# Fitting an antibody to a charged face of acylphosphatase

This site on Gemmatimonas acylphosphatase mixes acidic and basic side chains with exposed aromatic rings. A binder must cover the greasy parts while compensating polar groups for the water they lose. All structures and binding effects here are computed predictions, not laboratory measurements.

Target: MEQGTSRRFRVSGRVQGVGFRWFVKEEARRLELRGWVRNEPNGDVLLEASGGTEALEELQALVRMGPPGAQVTRLVREAPDTLGDVSLPFPFAVHR

Starting antibody Fv: VH: QVQLLESGGKLVKPGGSLRLSCAASGFTFSDYSMIWIRQAPGKGLEWISYITKGAGQIIYADSLMGRFTISRDNAKNSLYLQMNSLRTEDTAVYYCARDDERYDPRLGRYYREDHWGQGTLVTVSS VL: DIVMTQSPLSLPVTPGEPASISCRSSQSILEDFDNNYLEWYLQKPGQSPQLLIYLASNRASGVPDRFSGSGSGTDFTLKISRVEAEDAGVYYCMQVYNAPFTFGGGTKVEIK

Predicted starting complex, target first:
């Protein structure tokens, strides 16, 4: 039951063009999370992940820190997208 | 030496249940994700289920939704497949396989099924 | 689901001659411009499948260098430069890009 909890995070700052999506993908895969990460047209990075609560909390902490070269100025937890029936990708994927 | 040994395959009537086991040895079982694959007589390979090393993710082929349950016991070095509501089309040799997840600084994490068991035959027939 | 299509279905080969097997995916399985999540397996008669190639082009440990994989995106090829008798069996490609993971239908290689 607690496996399969979904969370969505919006990350702002200097977060595109610095390997952020690769960083999120590798950490999410290590944490056994499914989901996706993408760049947003406004310069944000958006991700949605599903899995165990402790793994999601660890991912959030890693995302707030970001990879070397990133500067995270804001991290917001948003409601997961409810418009589609979400079958989150496994393995965790980078979207365009 | 890496070894995987499936057991539990037998003749079962339609609607029945069966539990398969896969005993692992020669490697640290808890470091590897595990997979069930099946092959109906005279047919190709079909991936059916995946469980991550920490059991954080469990994935099934869509055609099996709700009838099969994968599980693992890392203390016993064992992988399981509980099969319920069996149908004649479930007749197959069932293989377990190890997913050798590796990390390479240039490639990232990547997966490969480098070791397979010998298989166990499940026959579903009246 | 990502559909994997192999051709030919059957491939008779004279010993010592090359062989080539095609695998096509219904969508790209290339990640980050570098990694094609495509594997090749050989199932010899009466045996379990064995891994030959991972990430489209890397030989697994112990696989002879007469086996090579190539391709990217949706089109992949396994080549055997000089077929030997022990190469007989059914060859499968498999994508591990996105679940559900899927195999091709197989190519039976027979030694004439």
């Amino acid at each position: 039951m607690e496996q399969g909890t979904s969370r969505r995070f919006r990350v702002s700052g200097r977060v595109q063009g610095v390997g952020f999506r690769w960083f999120v993908k590798e950490e999410a895969r290590r944490l056994e999370l499914r989901g996706w990460v993408r760049n947003e047209p406004n310069g944000d990075v958006l991700l949605e992940a599903s899995g165990g609560t402790e793994a999601l909390e660890e991912l959030q902490a890693l995302v707030r820190m970001g990879p070397p070269g990133a500067q995270v100025t804001r991290l917001v937890r948003e409601a997961p997208d409810t418009l589609g029936d979400v079958s989150l990708p496994f393995p965790f994927a980078v979207h365009r | 030496q890496v070894q995987l040994l499936e057991s539990g395959g037998k003749l079962v009537k339609p609607g029945g249940s069966l539990r398969l086991s896969c005993a692992a040895s020669g490697f640290t079982f808890s470091d590897y994700s595990m997979i069930w694959i099946r092959q109906a007589p005279g047919k190709g390979l079909e991936w059916i289920s995946y469980i991550t090393k920490g059991a954080g993710q469990i994935i099934y082929a869509d055609s099996l939704m709700g009838r099969f349950t994968i599980s693992r016991d890392n203390a016993k070095n064992s992988l399981y497949l509980q099969m319920n509501s069996l149908r004649t089309e479930d007749t197959a040799v069932y293989y377990c396989a190890r997913d050798d997840e590796r990390y390479d600084p240039r490639l990232g994490r990547y997966y490969r099924e480098d070791h397979w068991g010998q298989g166990t035959l499940v026959t579903v027939s009246s | 689901d990502i559909v994997m299509t192999q051709s030919p279905l059957s491939l008779p080969v004279t010993p010592g001659e090359p062989a080539s097997i095609s695998c096509r995916s219904s969508q790209s399985i290339l990640e980050d411009f570098d990694n094609n999540y495509l594997e090749w397996y050989l199932q010899k008669p009466g045996q379990s499948p064995q891994l030959l190639i991972y990430l489209a082009s890397n030989r697994a440990s112990g696989v002879p260098d007469r086996f090579s994989g190539s391709g990217s995106g949706t089109d992949f090829t396994l080549k055997i430069s000089r077929v030997e008798a022990e190469d007989a069996g059914v060859y499968y490609c498999m994508q591990v890009y996105n679940a559900p993971f899927t195999f091709g239908g197989g190519t039976k290689v027979e030694i004439k």

Numbering is sequential along each chain. Antibody residues are marked heavy or light; unmarked residues are the target's. Each mutant is built on and compared with the current lead, initially the starting antibody, and only improvements carry forward.

## 1. Heavy 52

Heavy T52 hydrogen-bonds to E32 and rests against F90. Does T to K at position 52 tighten the hold?

Seemingly not: predicted binding is far worse, with no reliable pose. Lysine complements E32's charge but may be too long here.

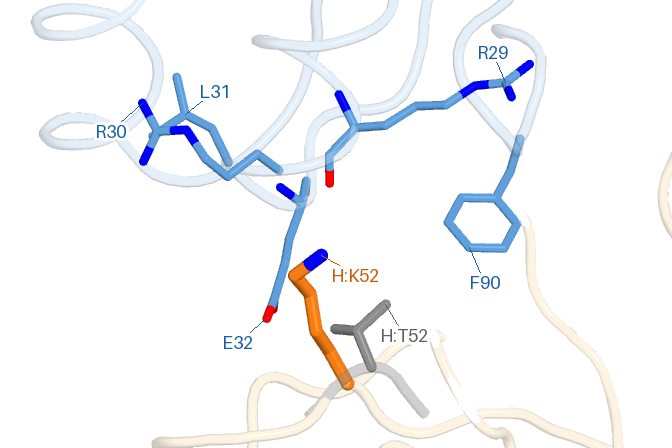
Heavy T to K at position 52, overlaid on the earlier pose near E32 and F90 (old side chain gray, new orange, target blue). Only one of the repeated predictions is pictured each time, with dashes for its possible hydrogen bonds; some don't hold up in repeat predictions, and the text doesn't count them.

## 2. Heavy 52 and 59

Heavy T52 and heavy I59 both touch F90. Do T to N at position 52 and I to W at position 59 weaken or strengthen the grip?

They weaken the predicted grip greatly, leaving placement uncertain. Either could spoil the fit around F90.

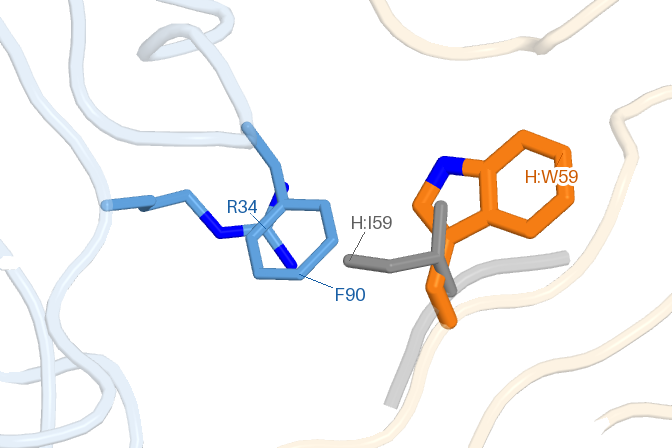
Heavy I to W at position 59, overlaid on the earlier pose near R34 and F90.

## 3. Heavy 52, light 98

Heavy T52 bonds to E32, while light N98 grazes F90's loop. Is binding favoured by T to R at position 52 with N to R at position 98?

It is strongly disfavoured in the model, with no convincing complex. Crowding at heavy 52 is plausible, though either arginine could contribute.

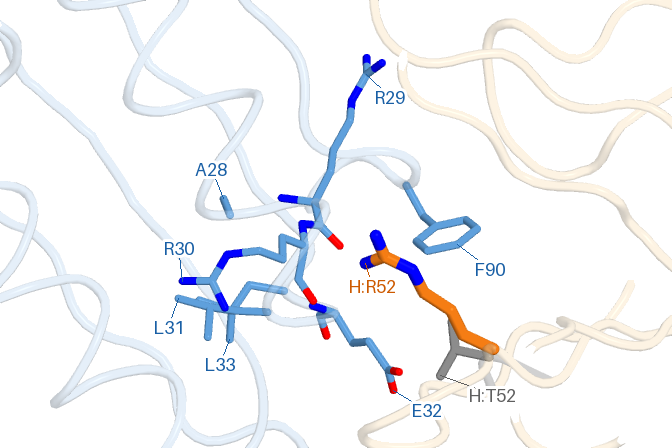
Heavy T to R at position 52, overlaid on the earlier pose near E32 and F90.

## 4. Heavy 54 and 56

Both heavy glycines bond to E32 through their backbones. Do G to S at position 54 and G to A at position 56 tighten the hold?

Seemingly yes: predicted binding improves, making this the current lead. Heavy S54 adds a side-chain hydrogen bond to E32, possibly outweighing backbone bonds lost at heavy 55 and 56.

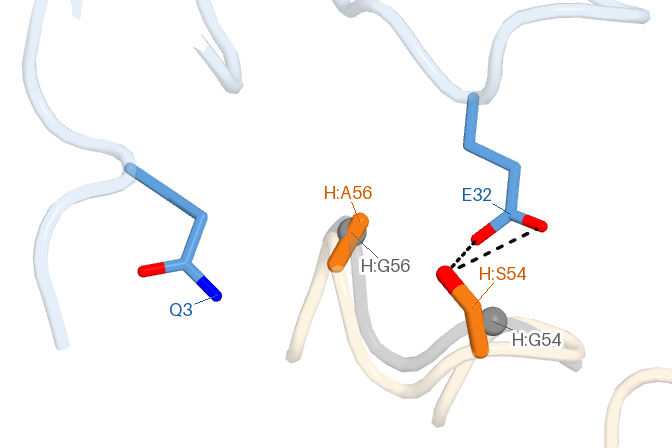
Heavy G to S at position 54 and G to A at position 56, near Q3 and E32.

## 5. Heavy 103, light 31

Heavy Y103 touches E26; light E31 forms salt bridges with K25 and R29. Do Y to N at position 103 and E to I at position 31 weaken or strengthen binding?

They weaken it in the model. Heavy N103 loses contact, and light I31 lies against K25 and V94. Removing either the ring or the negative charge may be responsible.

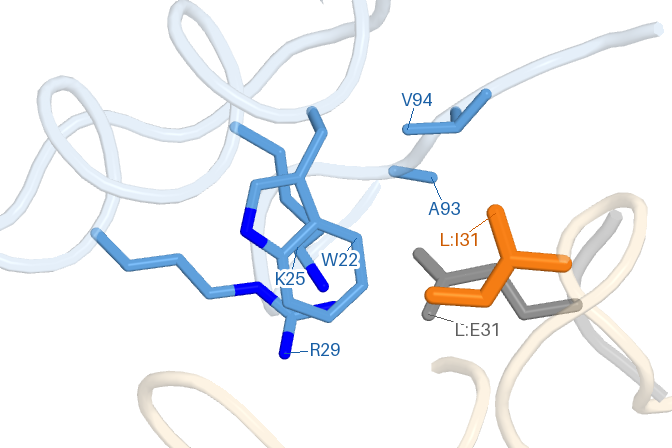
Light E to I at position 31, near K25, R29 and V94.

## 6. Heavy 50 and 111

Heavy Y50 contacts F90; heavy Y111 contacts R29 and P91. Is the complex favoured by Y to R at position 50 with Y to F at position 111?

It is predicted to be heavily disfavoured, without a trustworthy pose. Arginine may be a poor substitute for a ring beside F90.

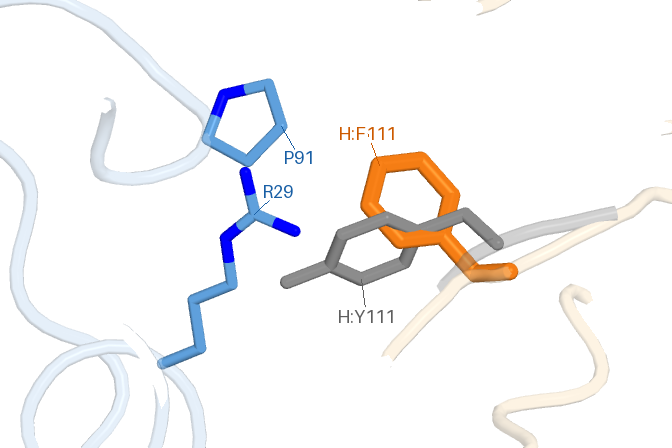
Heavy Y to F at position 111, overlaid on the earlier pose near R29 and P91.

## 7. Heavy 54, light 37

Heavy S54 hydrogen-bonds to E32, and light Y37 to R29. Do S to Y at position 54 and Y to F at position 37 tighten the hold?

Seemingly not; the modelled grip loosens. Both replacements merely brush their partners, so the missing hydrogen bonds probably matter.

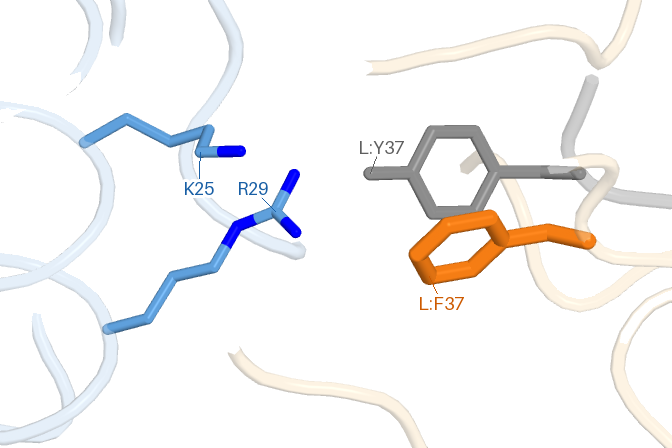
Light Y to F at position 37, near K25 and R29.

## 8. Heavy 114, light 31

Heavy D114 has no stable target contact; light E31 pairs with K25 and R29. Do D to G at position 114 and E to D at position 31 weaken or strengthen binding?

They strengthen predicted binding, and both join the current lead. Neither new residue steadily touches the target, and salt bridges disappear, so contacts do not explain the gain.

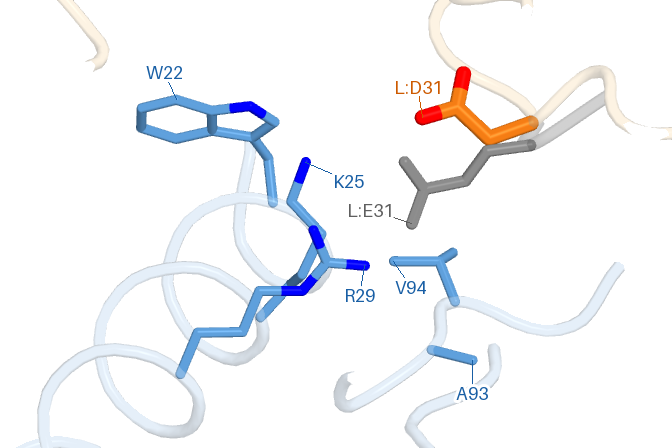
Light E to D at position 31, near K25 and R29.

## 9. Heavy 57, light 97

Heavy Q57 hydrogen-bonds to R34 and the backbones of E32 and S50; light Y97 skims P91. Is binding favoured by Q to I at position 57 with Y to P at position 97?

The prediction strongly disfavours it and offers no dependable pose. Isoleucine cannot supply glutamine's bonds, and proline may distort its loop.

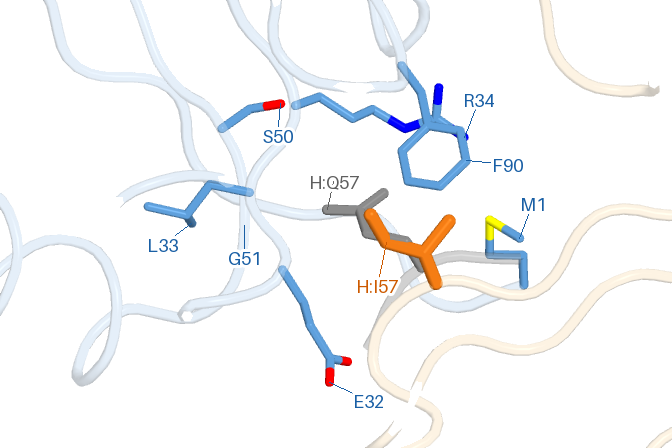
Heavy Q to I at position 57, near E32, R34 and S50.

## 10. Light 33

Light F33 sits against R21, W22 and V94. Does F to L at position 33 tighten the hold?

Seemingly yes: predicted binding is far better, and this becomes the current lead. Leucine keeps the W22 and V94 contacts, while heavy Y110 gains a hydrogen bond to W22 and packing against E26. The smaller side chain may let neighbouring loops settle.

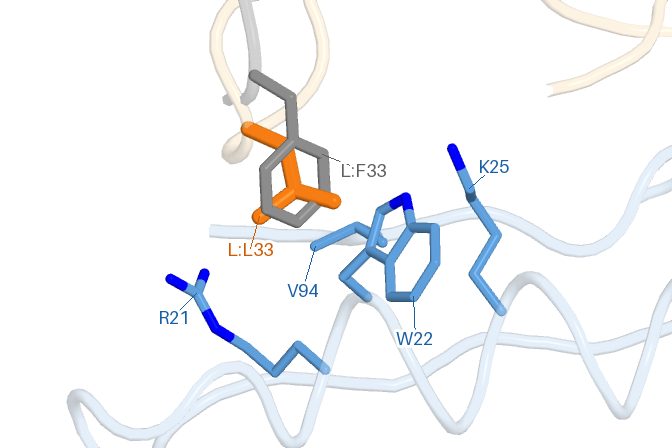
Light F to L at position 33, near R21, W22 and V94.

## 11. Heavy 103, light 99

Heavy Y103 now touches W22; light A99 meets F90 through packing and a backbone hydrogen bond. Do Y to F at position 103 and A to Y at position 99 weaken or strengthen the grip?

They sharply weaken the computed grip, and no credible pose emerges. Tyrosine may crowd F90, although neither mutation is tested alone.

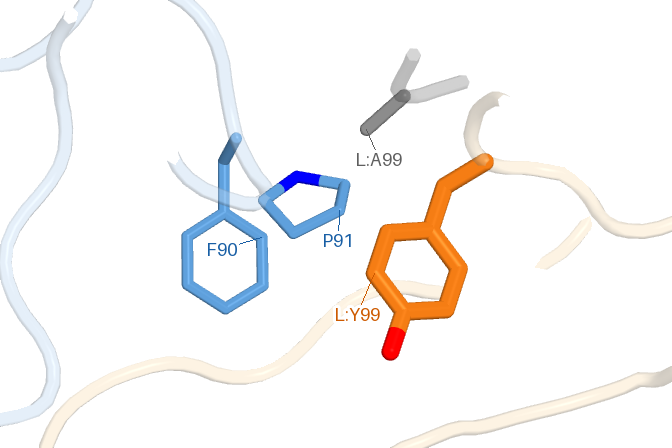
Light A to Y at position 99, near F90 and P91.

## 12. Heavy 101, light 99

Heavy E101 grazes R29, while light A99 holds F90. Is the complex favoured by E to P at position 101 with A to L at position 99?

It is strongly disfavoured in the model. Leucine preserves the F90 contacts, but heavy Y110 loses hydrogen bonds to W22 and K25, perhaps because proline reshapes that heavy loop.

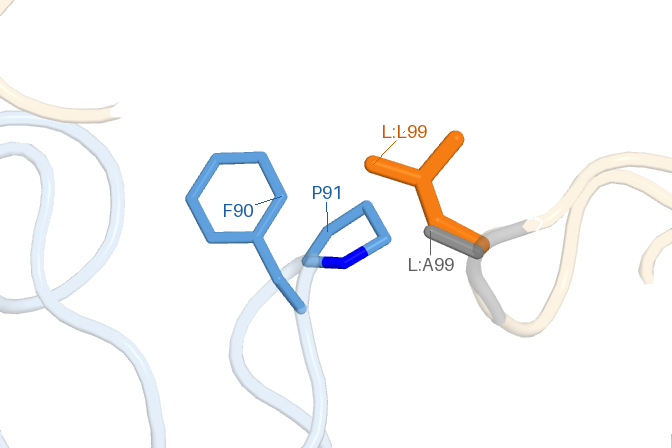
Light A to L at position 99, near F90 and P91.

## 13. Heavy 110, light 97

Heavy Y110 hydrogen-bonds to W22, K25 and E26; light Y97 brushes F90, P91 and H95. Do Y to W at position 110 and Y to L at position 97 tighten the hold?

Seemingly not; the predicted grip is far looser. Leucine stays peripheral, while tryptophan touches E26 but loses all three bonds, a likely cost.

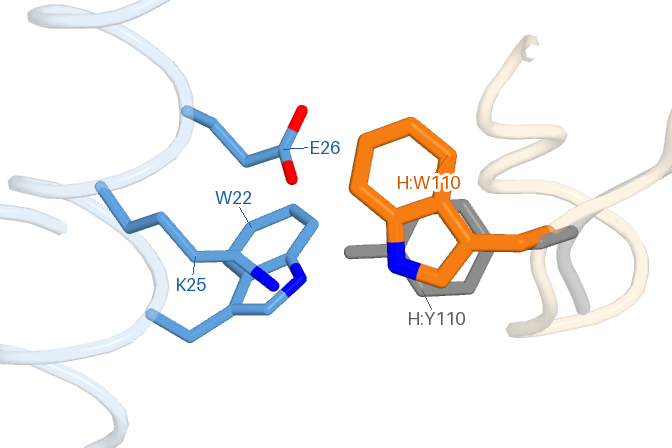
Heavy Y to W at position 110, near W22, K25 and E26.

## 14. Heavy 58, light 99

Heavy I58 scarcely reaches R34; light A99 adjoins F90. Do I to T at position 58 and A to T at position 99 weaken or strengthen binding?

Neither: predicted binding is essentially unchanged, so the current lead stays. Light T99 adds a hydrogen bond to F90's backbone, perhaps only repaying the cost of displacing water.

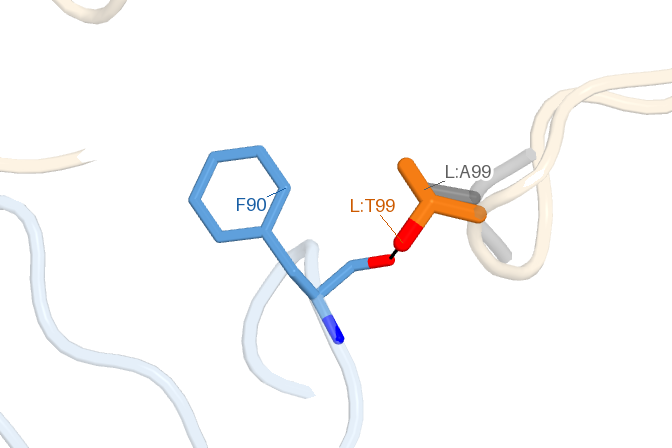
Light A to T at position 99, beside F90.

## 15. Heavy 54, light 37

Heavy S54 bonds to E32; light Y37 now only skims K25 and R29. Is binding favoured by S to G at position 54 with Y to R at position 37?

It is predicted to be greatly disfavoured, with the pose unresolved. The starting antibody docks with glycine here, so suspicion falls on arginine beside two positive residues.

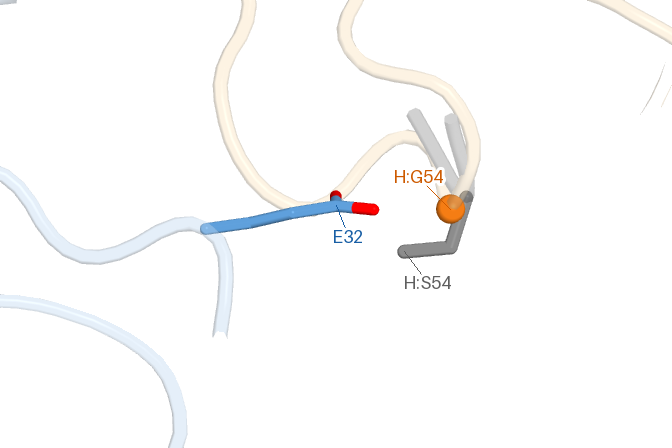
Heavy S to G at position 54, beside E32.

## 16. Light 97

Light Y97 makes glancing contact with F90, P91 and H95. Does Y to W at position 97 tighten the hold?

Seemingly not; the modelled grip stays similar, and the mutation is dropped. Tryptophan rests against A93 and H95, but this packing apparently adds little.

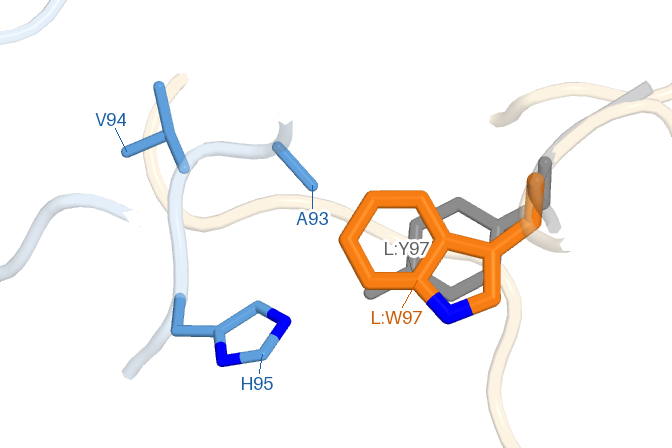
Light Y to W at position 97, near A93 and H95.

## 17. Heavy 50 and 53

Heavy Y50 touches F90, and heavy K53 touches E32. Do Y to F at position 50 and K to R at position 53 weaken or strengthen the grip?

They weaken the predicted grip. Phenylalanine still meets F90, and arginine adds an E32 salt bridge and a bond to R30's backbone, so the contacts leave this decline unexplained.

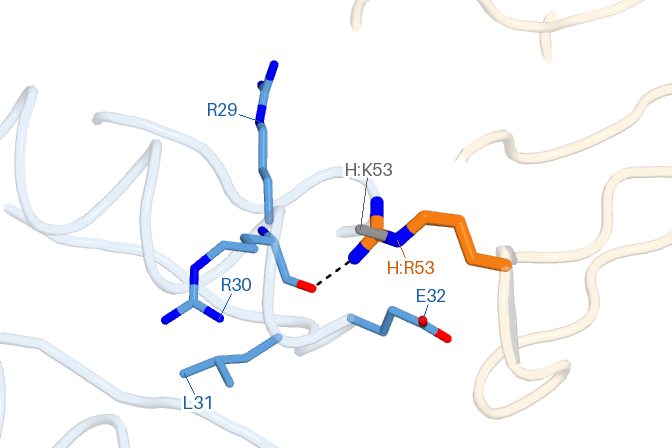
Heavy K to R at position 53, near R30 and E32.

## 18. Heavy 110

Heavy Y110 bonds to W22, K25 and E26. Is complex formation favoured by Y to F at position 110?

It is disfavoured in the model. The ring still meets E26, but the hydrogen bonds vanish, pointing to the hydroxyl as the useful feature.

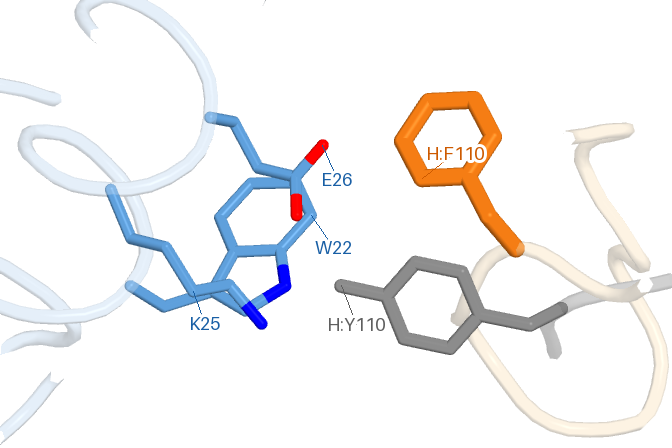
Heavy Y to F at position 110, near W22, K25 and E26.

## What this target wants

The best design is mutant 10, predicted to bind far better than the start. Its heavy chain carries G to S at position 54, G to A at position 56 and D to G at position 114. Its light chain carries E to D at position 31 and F to L at position 33.

Final antibody: VH: QVQLLESGGKLVKPGGSLRLSCAASGFTFSDYSMIWIRQAPGKGLEWISYITKSAAQIIYADSLMGRFTISRDNAKNSLYLQMNSLRTEDTAVYYCARDDERYDPRLGRYYREGHWGQGTLVTVSS VL: DIVMTQSPLSLPVTPGEPASISCRSSQSILDDLDNNYLEWYLQKPGQSPQLLIYLASNRASGVPDRFSGSGSGTDFTLKISRVEAEDAGVYYCMQVYNAPFTFGGGTKVEIK

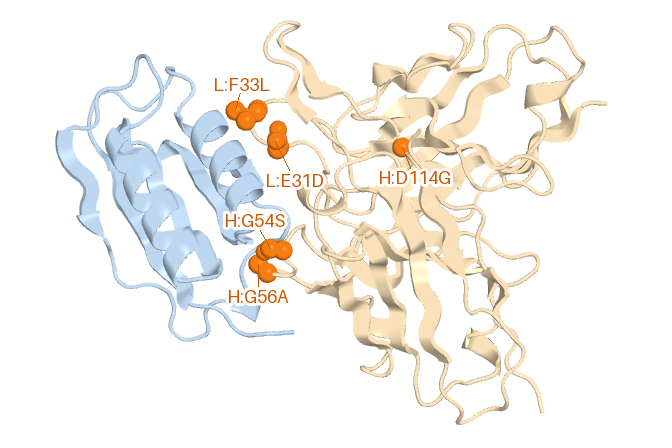
The final complex, with target pale blue, binder pale orange and mutated side chains as orange spheres.

Around E32 and R34, the predictions favour compact, neutral hydrogen-bonding residues: heavy T52, heavy S54 and heavy Q57. Around F90 they favour hydrophobic packing from heavy Y50, heavy I59 and light F101, with a small residue at light 99. Near W22, they prefer leucine to phenylalanine at light 33, and a tyrosine, hydroxyl included, at heavy 110.

They argue against long, positive side chains at heavy 52. Less certainly, since these mutations come in pairs, they discourage bulk at light 99, arginine at heavy 50 or light 37, and new prolines in the binding loops. Extra contacts alone do not guarantee better predicted binding.